# Substitutions in a nanobody against a DsrE family protein

The target is a DsrE family protein from Candidatus Manganitrophaceae bacterium.

Target sequence: MKIGILMSTGPEHQNGHTVFALTEAFLATSHEVHLFLMDDGIFHIVKKNKIGIVAKLEKLLSKQMCVSICTQSAEKRGISESETLSGVQWLSQHTLARIVADSDRFLSFGT

Starting nanobody, numbered sequentially along the chain: QVQLQESGGGLVQAGGSLRLSCAASGTVTKNNRMGWYRQAPGKERELVASILNPLSINYADSVKGRFTISRDNAKNTVYLQMNSLKPEDTAVYYCAVNLGLFPGFDEGNTYWGQGTQVTVSS

Predicted structure:
């Protein structure tokens, strides 16, 4: 299955633990995952924030997973591509609608 | 929309090397996964290698350690360096691009090149 996940909460929120556990389980059962990060969720992949879930998933960045962030969220927060983990896609909010439409299941983790 | 131009195929002796190139045009961006498939006579088309970015690369088990996929986003071109070639590598090699938002090369989102012949003599 194609599983889209939106996370809009930062590394201090417990959603990170849930998203990590779900993503790991989905990849273990051969599902495809696209994790889209927006608002404070983008801080999960900022290099100096080593506690983010994407740093834990770096070894799982495989043929079965894509990770992306909202460009507007990063620009508003002054985060450049050089400050983020390599391999993360920079996408617009319009692309989120395409992720939802292309997903067999879509999960949203906000406040 | 999508045009894929393959080059670099040919005849080579076993143990030799070839480098395949595929230049993409149209709506293909760095966010679209690209790859190489191959098809030998009487066999189904199989994935050889795919790349989104340096952290998202996949190889078929039969080519790991011998083939290297790479990508130049400035030229919108994907490369396949094929070393230690074997007769069983003989096939038509097809460039592919996935315009979808998930890693798989599914039927609805995949575009194919015309193919380039690779022949490995013993």
């Amino acid at each position: 299955m194609k599983i889209g996940i939106l996370m809009s909460t930062g590394p201090e929120h417990q959603n990170g633990h849930t998203v990590f556990a779900l993503t790991e389980a989905f990849l273990a059962t051969s599902h495809e995952v696209h994790l889209f990060l927006m608002d404070d969720g983008i801080f999960h992949i900022v290099k100096k924030n080593k506690i983010g879930i994407v740093a834990k998933l770096e070894k799982l960045l495989s043929k079965q997973m894509c990770v992306s962030i909202c460009t507007q969220s990063a620009e508003k927060r002054g985060i450049s591509e050089s400050e983020t983990l390599s391999g993360v896609q920079w996408l617009s909010q319009h692309t989120l609608a395409r992720i939802v439409a292309d997903s067999d299941r879509f999960l949203s983790f906000g406040t | 929309q999508v045009q894929l131009q393959e080059s670099g195929g040919g005849l080579v002796q076993a143990g030799g090397s070839l480098r395949l190139s595929c230049a993409a045009s149209g709506t293909v961006t760095k966010n679209n996964r690209m790859g190489w498939y191959r098809q030998a006579p009487g066999k189904e088309r199989e994935l050889v290698a795919s790349i989104l970015n340096p952290l998202s690369i996949n190889y078929a088990d039969s080519v790991k350690g011998r083939f290297t996929i790479s990508r130049d986003n400035a030229k919108n071109t994907v490369y396949l360096q094929m070393n230690s070639l074997k007769p069983e590598d003989t096939a038509v090699y097809y460039c592919a691009v996935n315009l979808g938002l998930f890693p798989g090369f599914d039927e609805g989102n995949t575009y194919w090149g015309q193919g380039t012949q690779v022949t490995v003599s013993s």

All structures and effects described here are model predictions, and none has been tested experimentally.

## 1. R33G+F102L

The binder with R33G+F102L is predicted to bind the target far less avidly than the parent sequence, here the starting nanobody. In the parent, R33 of CDR1 only grazes target S62, M65 and C66, while the F102 ring of CDR3 nestles among target K2, I3, E32, V33, H34, D102 and S103. The mutant cannot be placed reliably on the target, and this pair alone does not show which substitution is responsible.

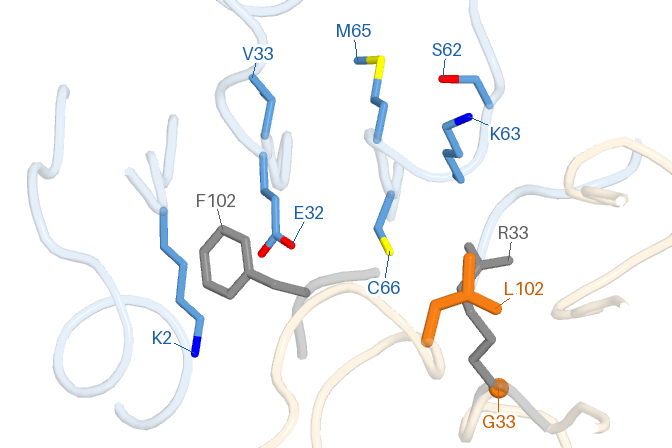
R33G+F102L overlaid on the parent's pose near target K2, E32, V33 and S62, with old side chains gray, new ones orange and target residues blue. These views use one predicted model apiece and draw its polar contacts as dashes; some don't hold up in repeat predictions, and the text doesn't count them.

## 2. N32D

In silico, the N32D mutant's affinity is about on par with the parent's. Neither asparagine nor aspartate at this CDR1 position makes lasting contact with the target, which probably explains why the added negative charge matters little. The parent is kept.

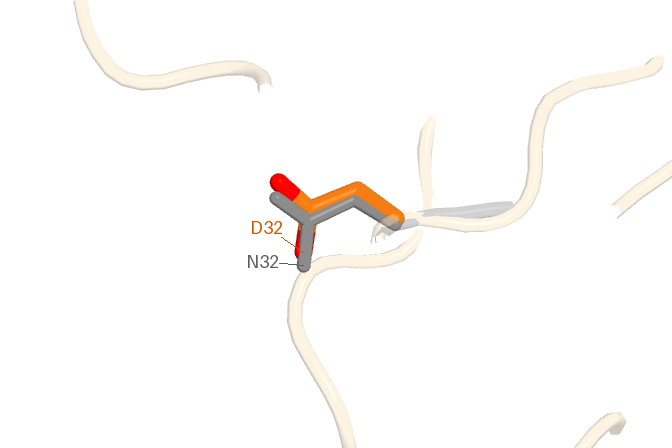
N32D, with no target residue close enough to be drawn.

## 3. F102L

Predicted affinity for the target after F102L alone: sharply reduced. Again no reliable complex emerges, so this substitution is enough to account for mutant 1. Leucine is hydrophobic but lacks the broad, flat face of phenylalanine, and it probably cannot fill the site between target K2, H34 and their neighbors.

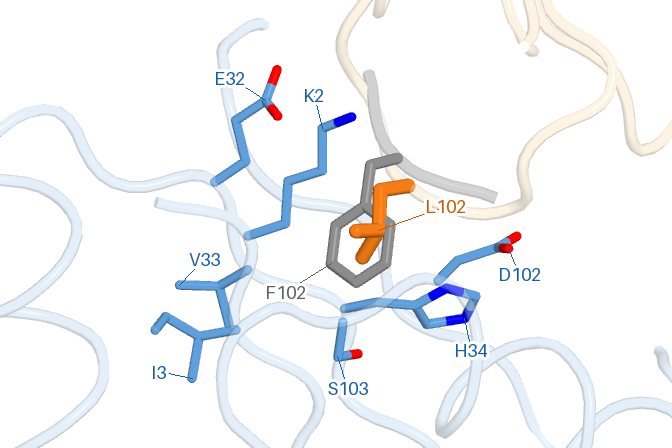
F102L among target K2, I3, E32, V33, H34, D102 and S103.

## 4. N53G

When N53G is introduced into the parent sequence, modelled binding is left essentially unchanged. N53 in CDR2 rests against target G87 and hydrogen-bonds to its backbone, whereas glycine keeps no steady contact. That bond seems to add little, perhaps because water can satisfy the same groups. The substitution is not carried forward.

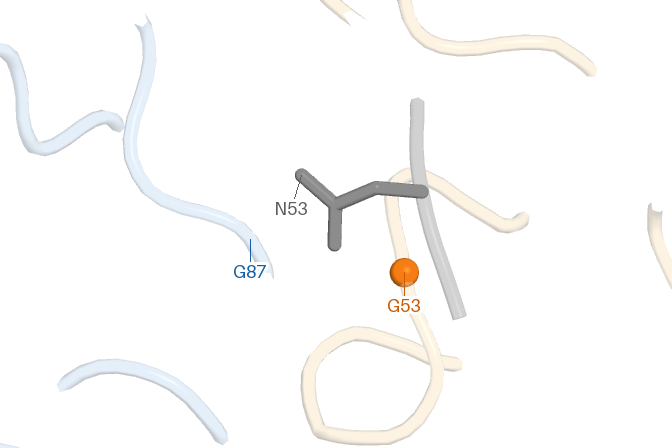
N53G beside target G87.

## 5. P103K

The binder with P103K is expected to bind much less avidly than the parent. P103 in CDR3 lies against target E32 and the stretch from K63 to C66, but with lysine the binding pose becomes uncertain. Proline offers a compact surface and restrains the backbone next to the binder's F102, and a long, flexible, charged side chain plausibly does neither job.

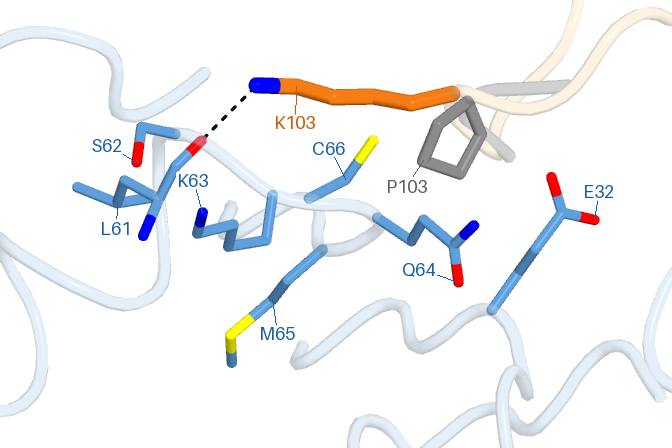
P103K near target E32 and residues L61 to C66.

## 6. S56N+L101V

In silico, affinity improves with S56N+L101V, and this mutant becomes the parent sequence. In CDR2, N56 only brushes target L61, S62 and M65, as serine did. In CDR3, V101 retains leucine's backbone hydrogen bond to target H34 and its packing against R98 and I99, but no longer reaches T95. Valine's branched side chain may favor an extended backbone here, though the contacts do not explain the gain or assign it to either substitution.

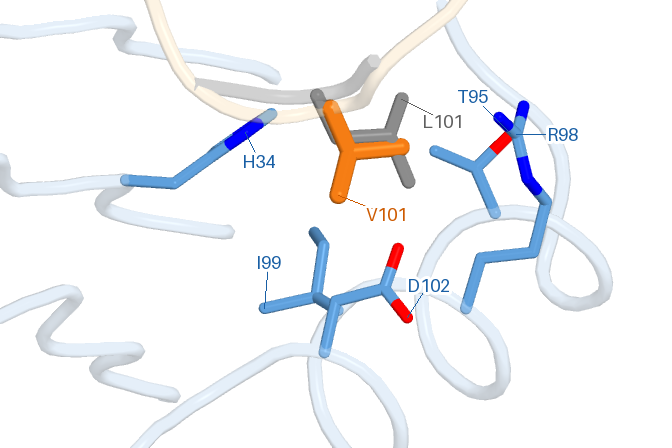
L101V beside target H34, T95, R98, I99 and D102.

## 7. N56H+F102Y

Computed affinity after N56H+F102Y: reduced. H56 settles against target L61 and hydrogen-bonds to its backbone, closer than asparagine came. Y102 keeps most of the ring's packing and adds hydrogen bonds to target S103 and the backbone of I3 and G4. The extra bonds bring no net benefit, possibly because burying a hydroxyl in a snug site costs more than they repay, although the two substitutions are not separated here.

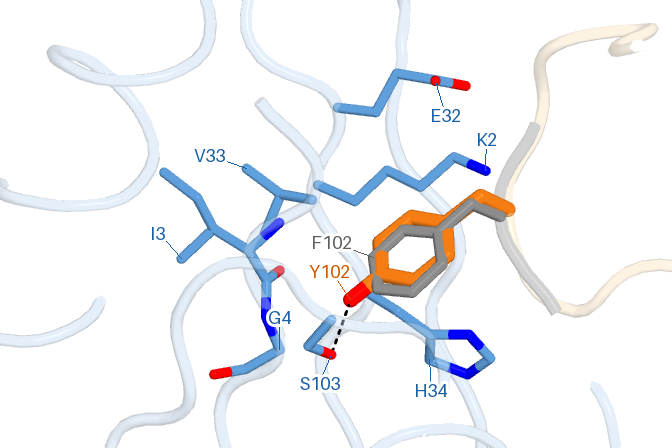
F102Y among target K2, I3, G4, E32, V33, H34 and S103.

## 8. N56Y+P103S

When N56Y+P103S is introduced into the parent, predicted binding is weakened. Y56 gains packing against target L61 and G87. S103 of the binder forms hydrogen bonds with target E32 and K63, but of proline's packing against E32, Q64, M65 and C66 it keeps only Q64. The binder's N31 also loses a backbone hydrogen bond to target Q89. Losing the proline ring is a plausible cause, though tyrosine may contribute.

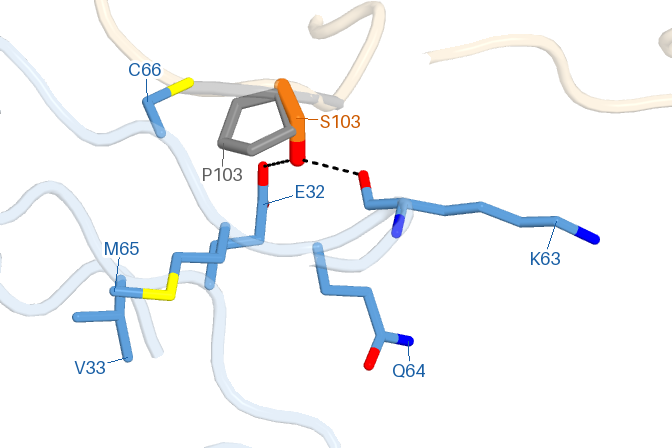
P103S near target E32, V33 and residues K63 to C66.

## 9. D106P

The binder with D106P is predicted to bind less avidly than the parent. D106 in CDR3 forms a salt bridge with target K2, which proline cannot replace. The binder's G104 also loses its backbone hydrogen bond to target E32, and a new bond from N31 to the backbone of target W90 does not compensate. Both the lost charge and a distorted loop could be involved.

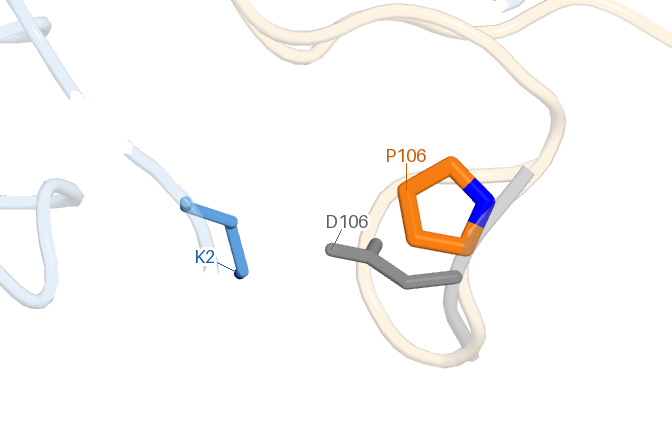
D106P beside target K2.

## 10. L52R+P103V

In silico, the L52R+P103V mutant's affinity declines steeply relative to the parent. L52 in CDR2 leans on target Q89, whereas arginine only skims Q89 and C66. V103 preserves packing with target E32, Q64 and M65 but gives up C66, and the binder's N31 trades its backbone bond to Q89 for simple packing. Valine supplies a nonpolar surface without proline's backbone restraint, but its effect cannot be separated from arginine's.

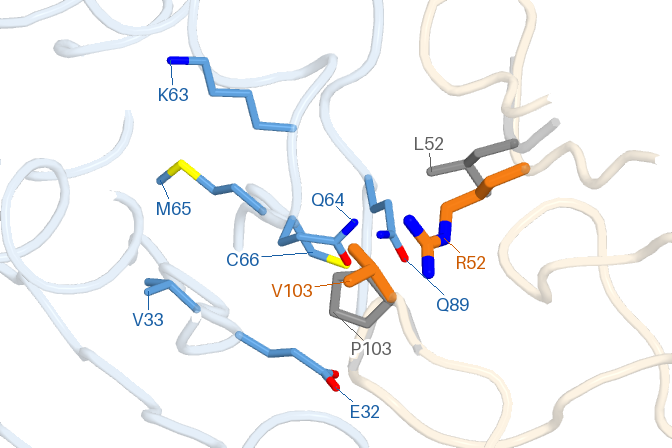
L52R+P103V near target E32, residues K63 to C66 and Q89.

## 11. N56K+P103K

Predicted affinity after N56K+P103K: greatly reduced. In the parent, N56 lies loosely by target L61, S62 and M65, and P103 sits against E32 and Q64 to C66. With both lysines, no dependable pose is found. P103K did the same by itself in mutant 5, so little can be learned about K56.

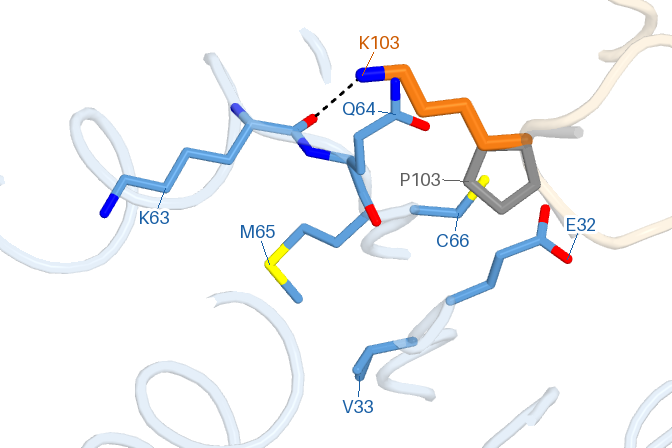
P103K near target E32, V33 and residues K63 to C66.

## 12. L55G

When L55G is introduced into the parent, modelled binding is improved, and the mutant becomes the new parent sequence. L55 in CDR2 rests on target S86, while glycine has only faint contact with L61, S86 and G87. Nearby, the binder's N58 now meets target S62. Removing the bulky side chain, or freeing the backbone, may let CDR2 sit more comfortably against these target loops.

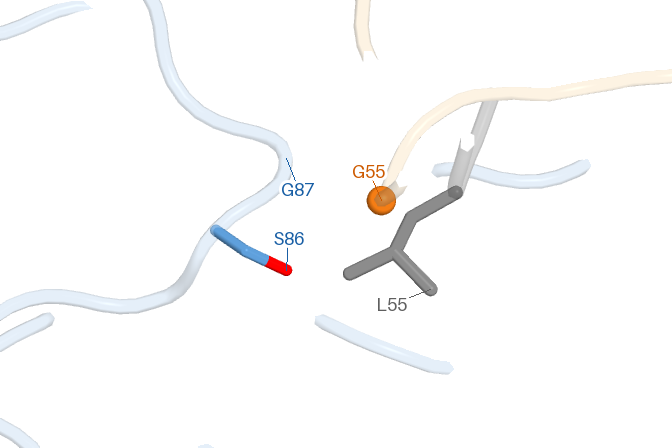
L55G beside target S86 and G87.

## 13. P103E

The binder with P103E is expected to bind less avidly than the parent. Glutamate touches target Q64 but gives up proline's contacts with E32, M65 and C66. CDR2 contacts shift too, with N56 gaining target G87 and N58 losing S62. Repulsion from target E32 is possible, but lysine also fared poorly here, so loss of proline's shape and rigidity is the more general explanation.

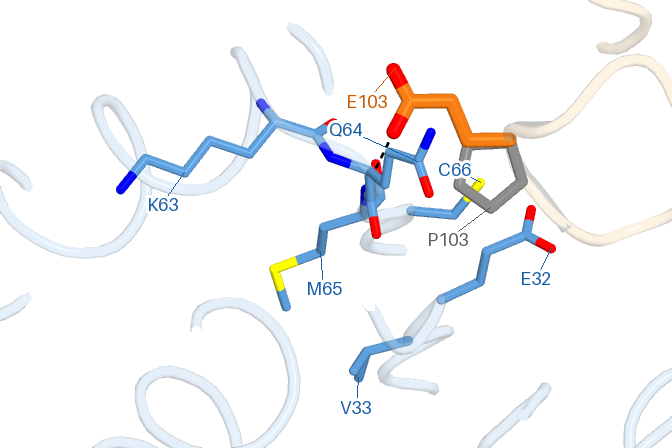
P103E near target E32, V33 and residues K63 to C66.

## 14. G55R+G100D

In silico, affinity falls far below the parent's with G55R+G100D. The parent's G55 lies lightly against target L61, S86 and G87, and G100 in CDR3 just reaches target R98. Although aspartate could in principle pair with that arginine, the mutant has no convincing bound pose. Either position may need glycine's small size or backbone freedom.

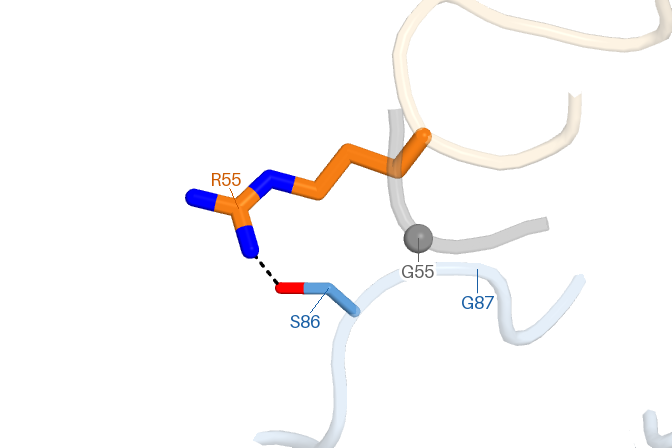
G55R beside target S86 and G87.

## 15. N56H+N58Y

Computed affinity after N56H+N58Y: improved, so both are carried into the parent sequence. Where N56 rested on target L61, H56 fits against L61, S62, C66 and G87 and hydrogen-bonds to the backbone of S62 and M65. Position 58, also in CDR2, moves from target S62 to K63, whose long side chain suits an aromatic partner. In CDR3, F102 gains target G4 and P103 gains K63.

Histidine combines a flat ring with hydrogen-bonding nitrogens, a good match for loops with exposed backbone. However, it also appeared in mutant 7, on a different parent, so the credit belongs to the pair.

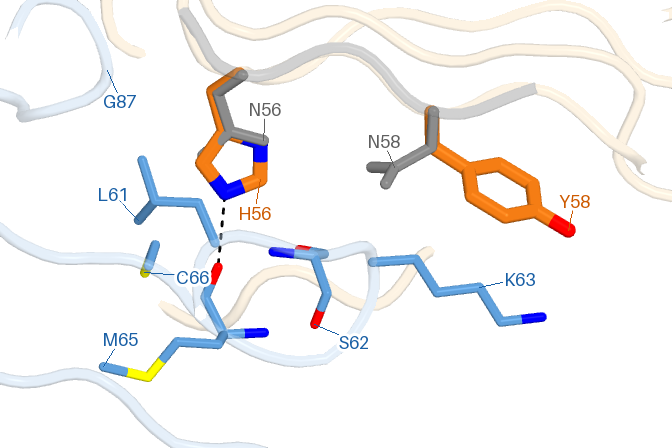
N56H+N58Y near target L61, S62, K63, M65, C66 and G87.

## 16. P103G

When P103G is introduced into the parent, predicted binding is weakened. Proline's packing against target E32, K63, Q64 and M65 gives way to glancing contacts with E32, K63 and C66. The binder's F102 loses target G4, although V101 gains target D102. Glycine adds neither bulk nor charge, which suggests that the proline ring itself is valuable.

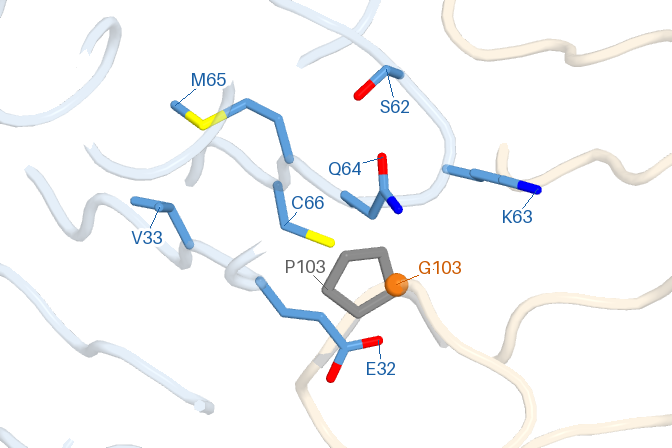
P103G near target E32, V33 and residues S62 to C66.

## 17. N31Y+F102M

The binder with N31Y+F102M is predicted to bind far less avidly than the parent. In CDR1, Y31 stays against target L91 but exchanges asparagine's backbone bond to Q89 for a bond to the backbone of W90. M102 still meets target K2, E32, V33 and H34, yet loses I3, G4, D102 and S103. Incomplete filling of this site would agree with F102L, although Y31 may share the cost.

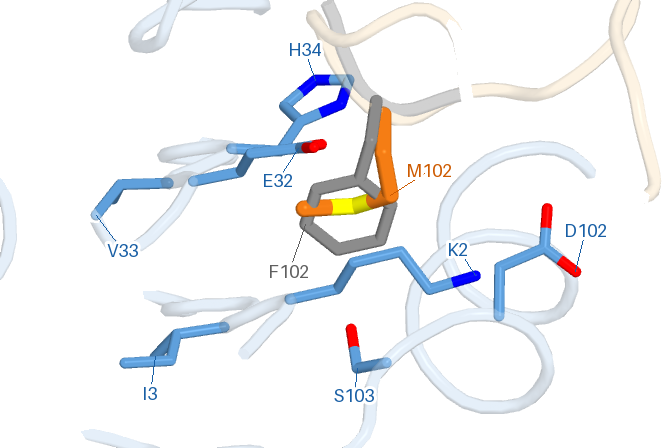
F102M among target K2, I3, E32, V33, H34, D102 and S103.

## 18. N31G+Y58F

In silico, the N31G+Y58F mutant's affinity declines relative to the parent. G31 keeps the backbone hydrogen bond to target Q89 but has no side chain to meet L91. F58 lies against target K63 just as tyrosine does. The L91 contact is the visible loss, though a role for the tyrosine hydroxyl is not excluded.

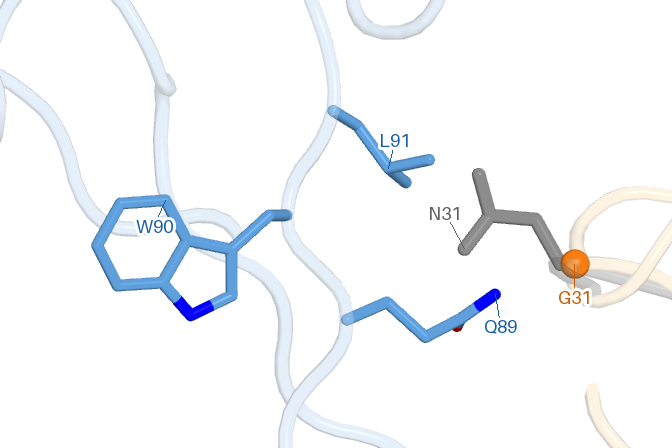
N31G beside target Q89, W90 and L91.

## 19. R33Q+P103E

Predicted affinity after R33Q+P103E: strongly reduced. Q33 loses arginine's marginal contact with target S62, and E103 again retains only target Q64. The disturbance reaches CDR2, where H56 no longer lies against target L61 and S62, and Y58 leaves K63. The drop exceeds that of P103E alone, hinting that R33 matters more than its contacts suggest, but the parents differ.

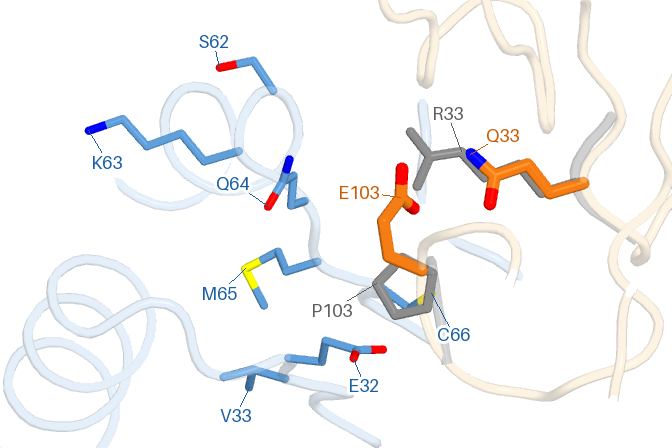
R33Q+P103E near target E32, V33 and residues S62 to C66.

## The final design

The best design is mutant 15, which carries L55G+S56H+N58Y+L101V relative to the start. It is predicted to bind far better than the starting nanobody, with a confidently modelled interface.

Final sequence: QVQLQESGGGLVQAGGSLRLSCAASGTVTKNNRMGWYRQAPGKERELVASILNPGHIYYADSVKGRFTISRDNAKNTVYLQMNSLKPEDTAVYYCAVNLGVFPGFDEGNTYWGQGTQVTVSS

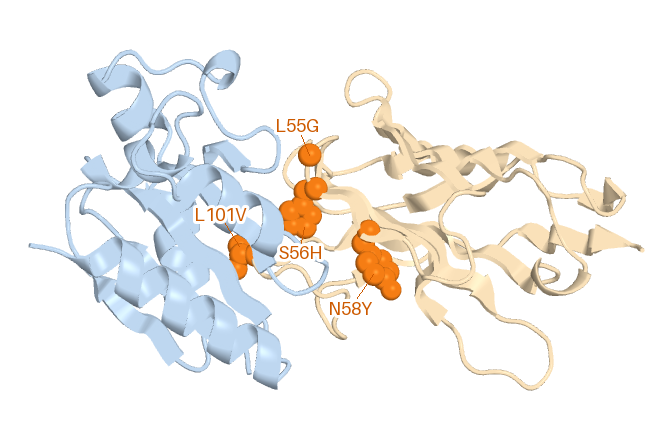
The final complex, with the target pale blue, the binder pale orange and side chains that differ from the start as orange spheres.

## What the predictions favor against this target

CDR3 appears to anchor the interface. The predictions favor phenylalanine at binder position 102, filling the site lined by target K2, I3, G4, E32, V33, H34, D102 and S103. At 103 they favor proline, against target E32 and K63 to M65. Around this pair, binder L99, V101 and G104 make backbone hydrogen bonds to target R98, H34 and E32 respectively, and D106 supplies a negative charge for target K2.

In CDR2, the favored combination is glycine at 55, histidine at 56 to pack and hydrogen-bond around target L61 to C66, and tyrosine at 58 against target K63. Binder L52 and N31 cover target Q89 and L91 and are best retained, though they were only changed in pairs. Positions 32 and 53 tolerate the substitutions tried.

The predictions argue most clearly against leucine at 102, replacing P103 with a charged or flexible residue, and proline at 106. Evidence from paired substitutions also discourages methionine or tyrosine at 102, replacing R33, and putting charged side chains at both G55 and G100. Overall, close fit and loop shape seem to count for more than added hydrogen bonds.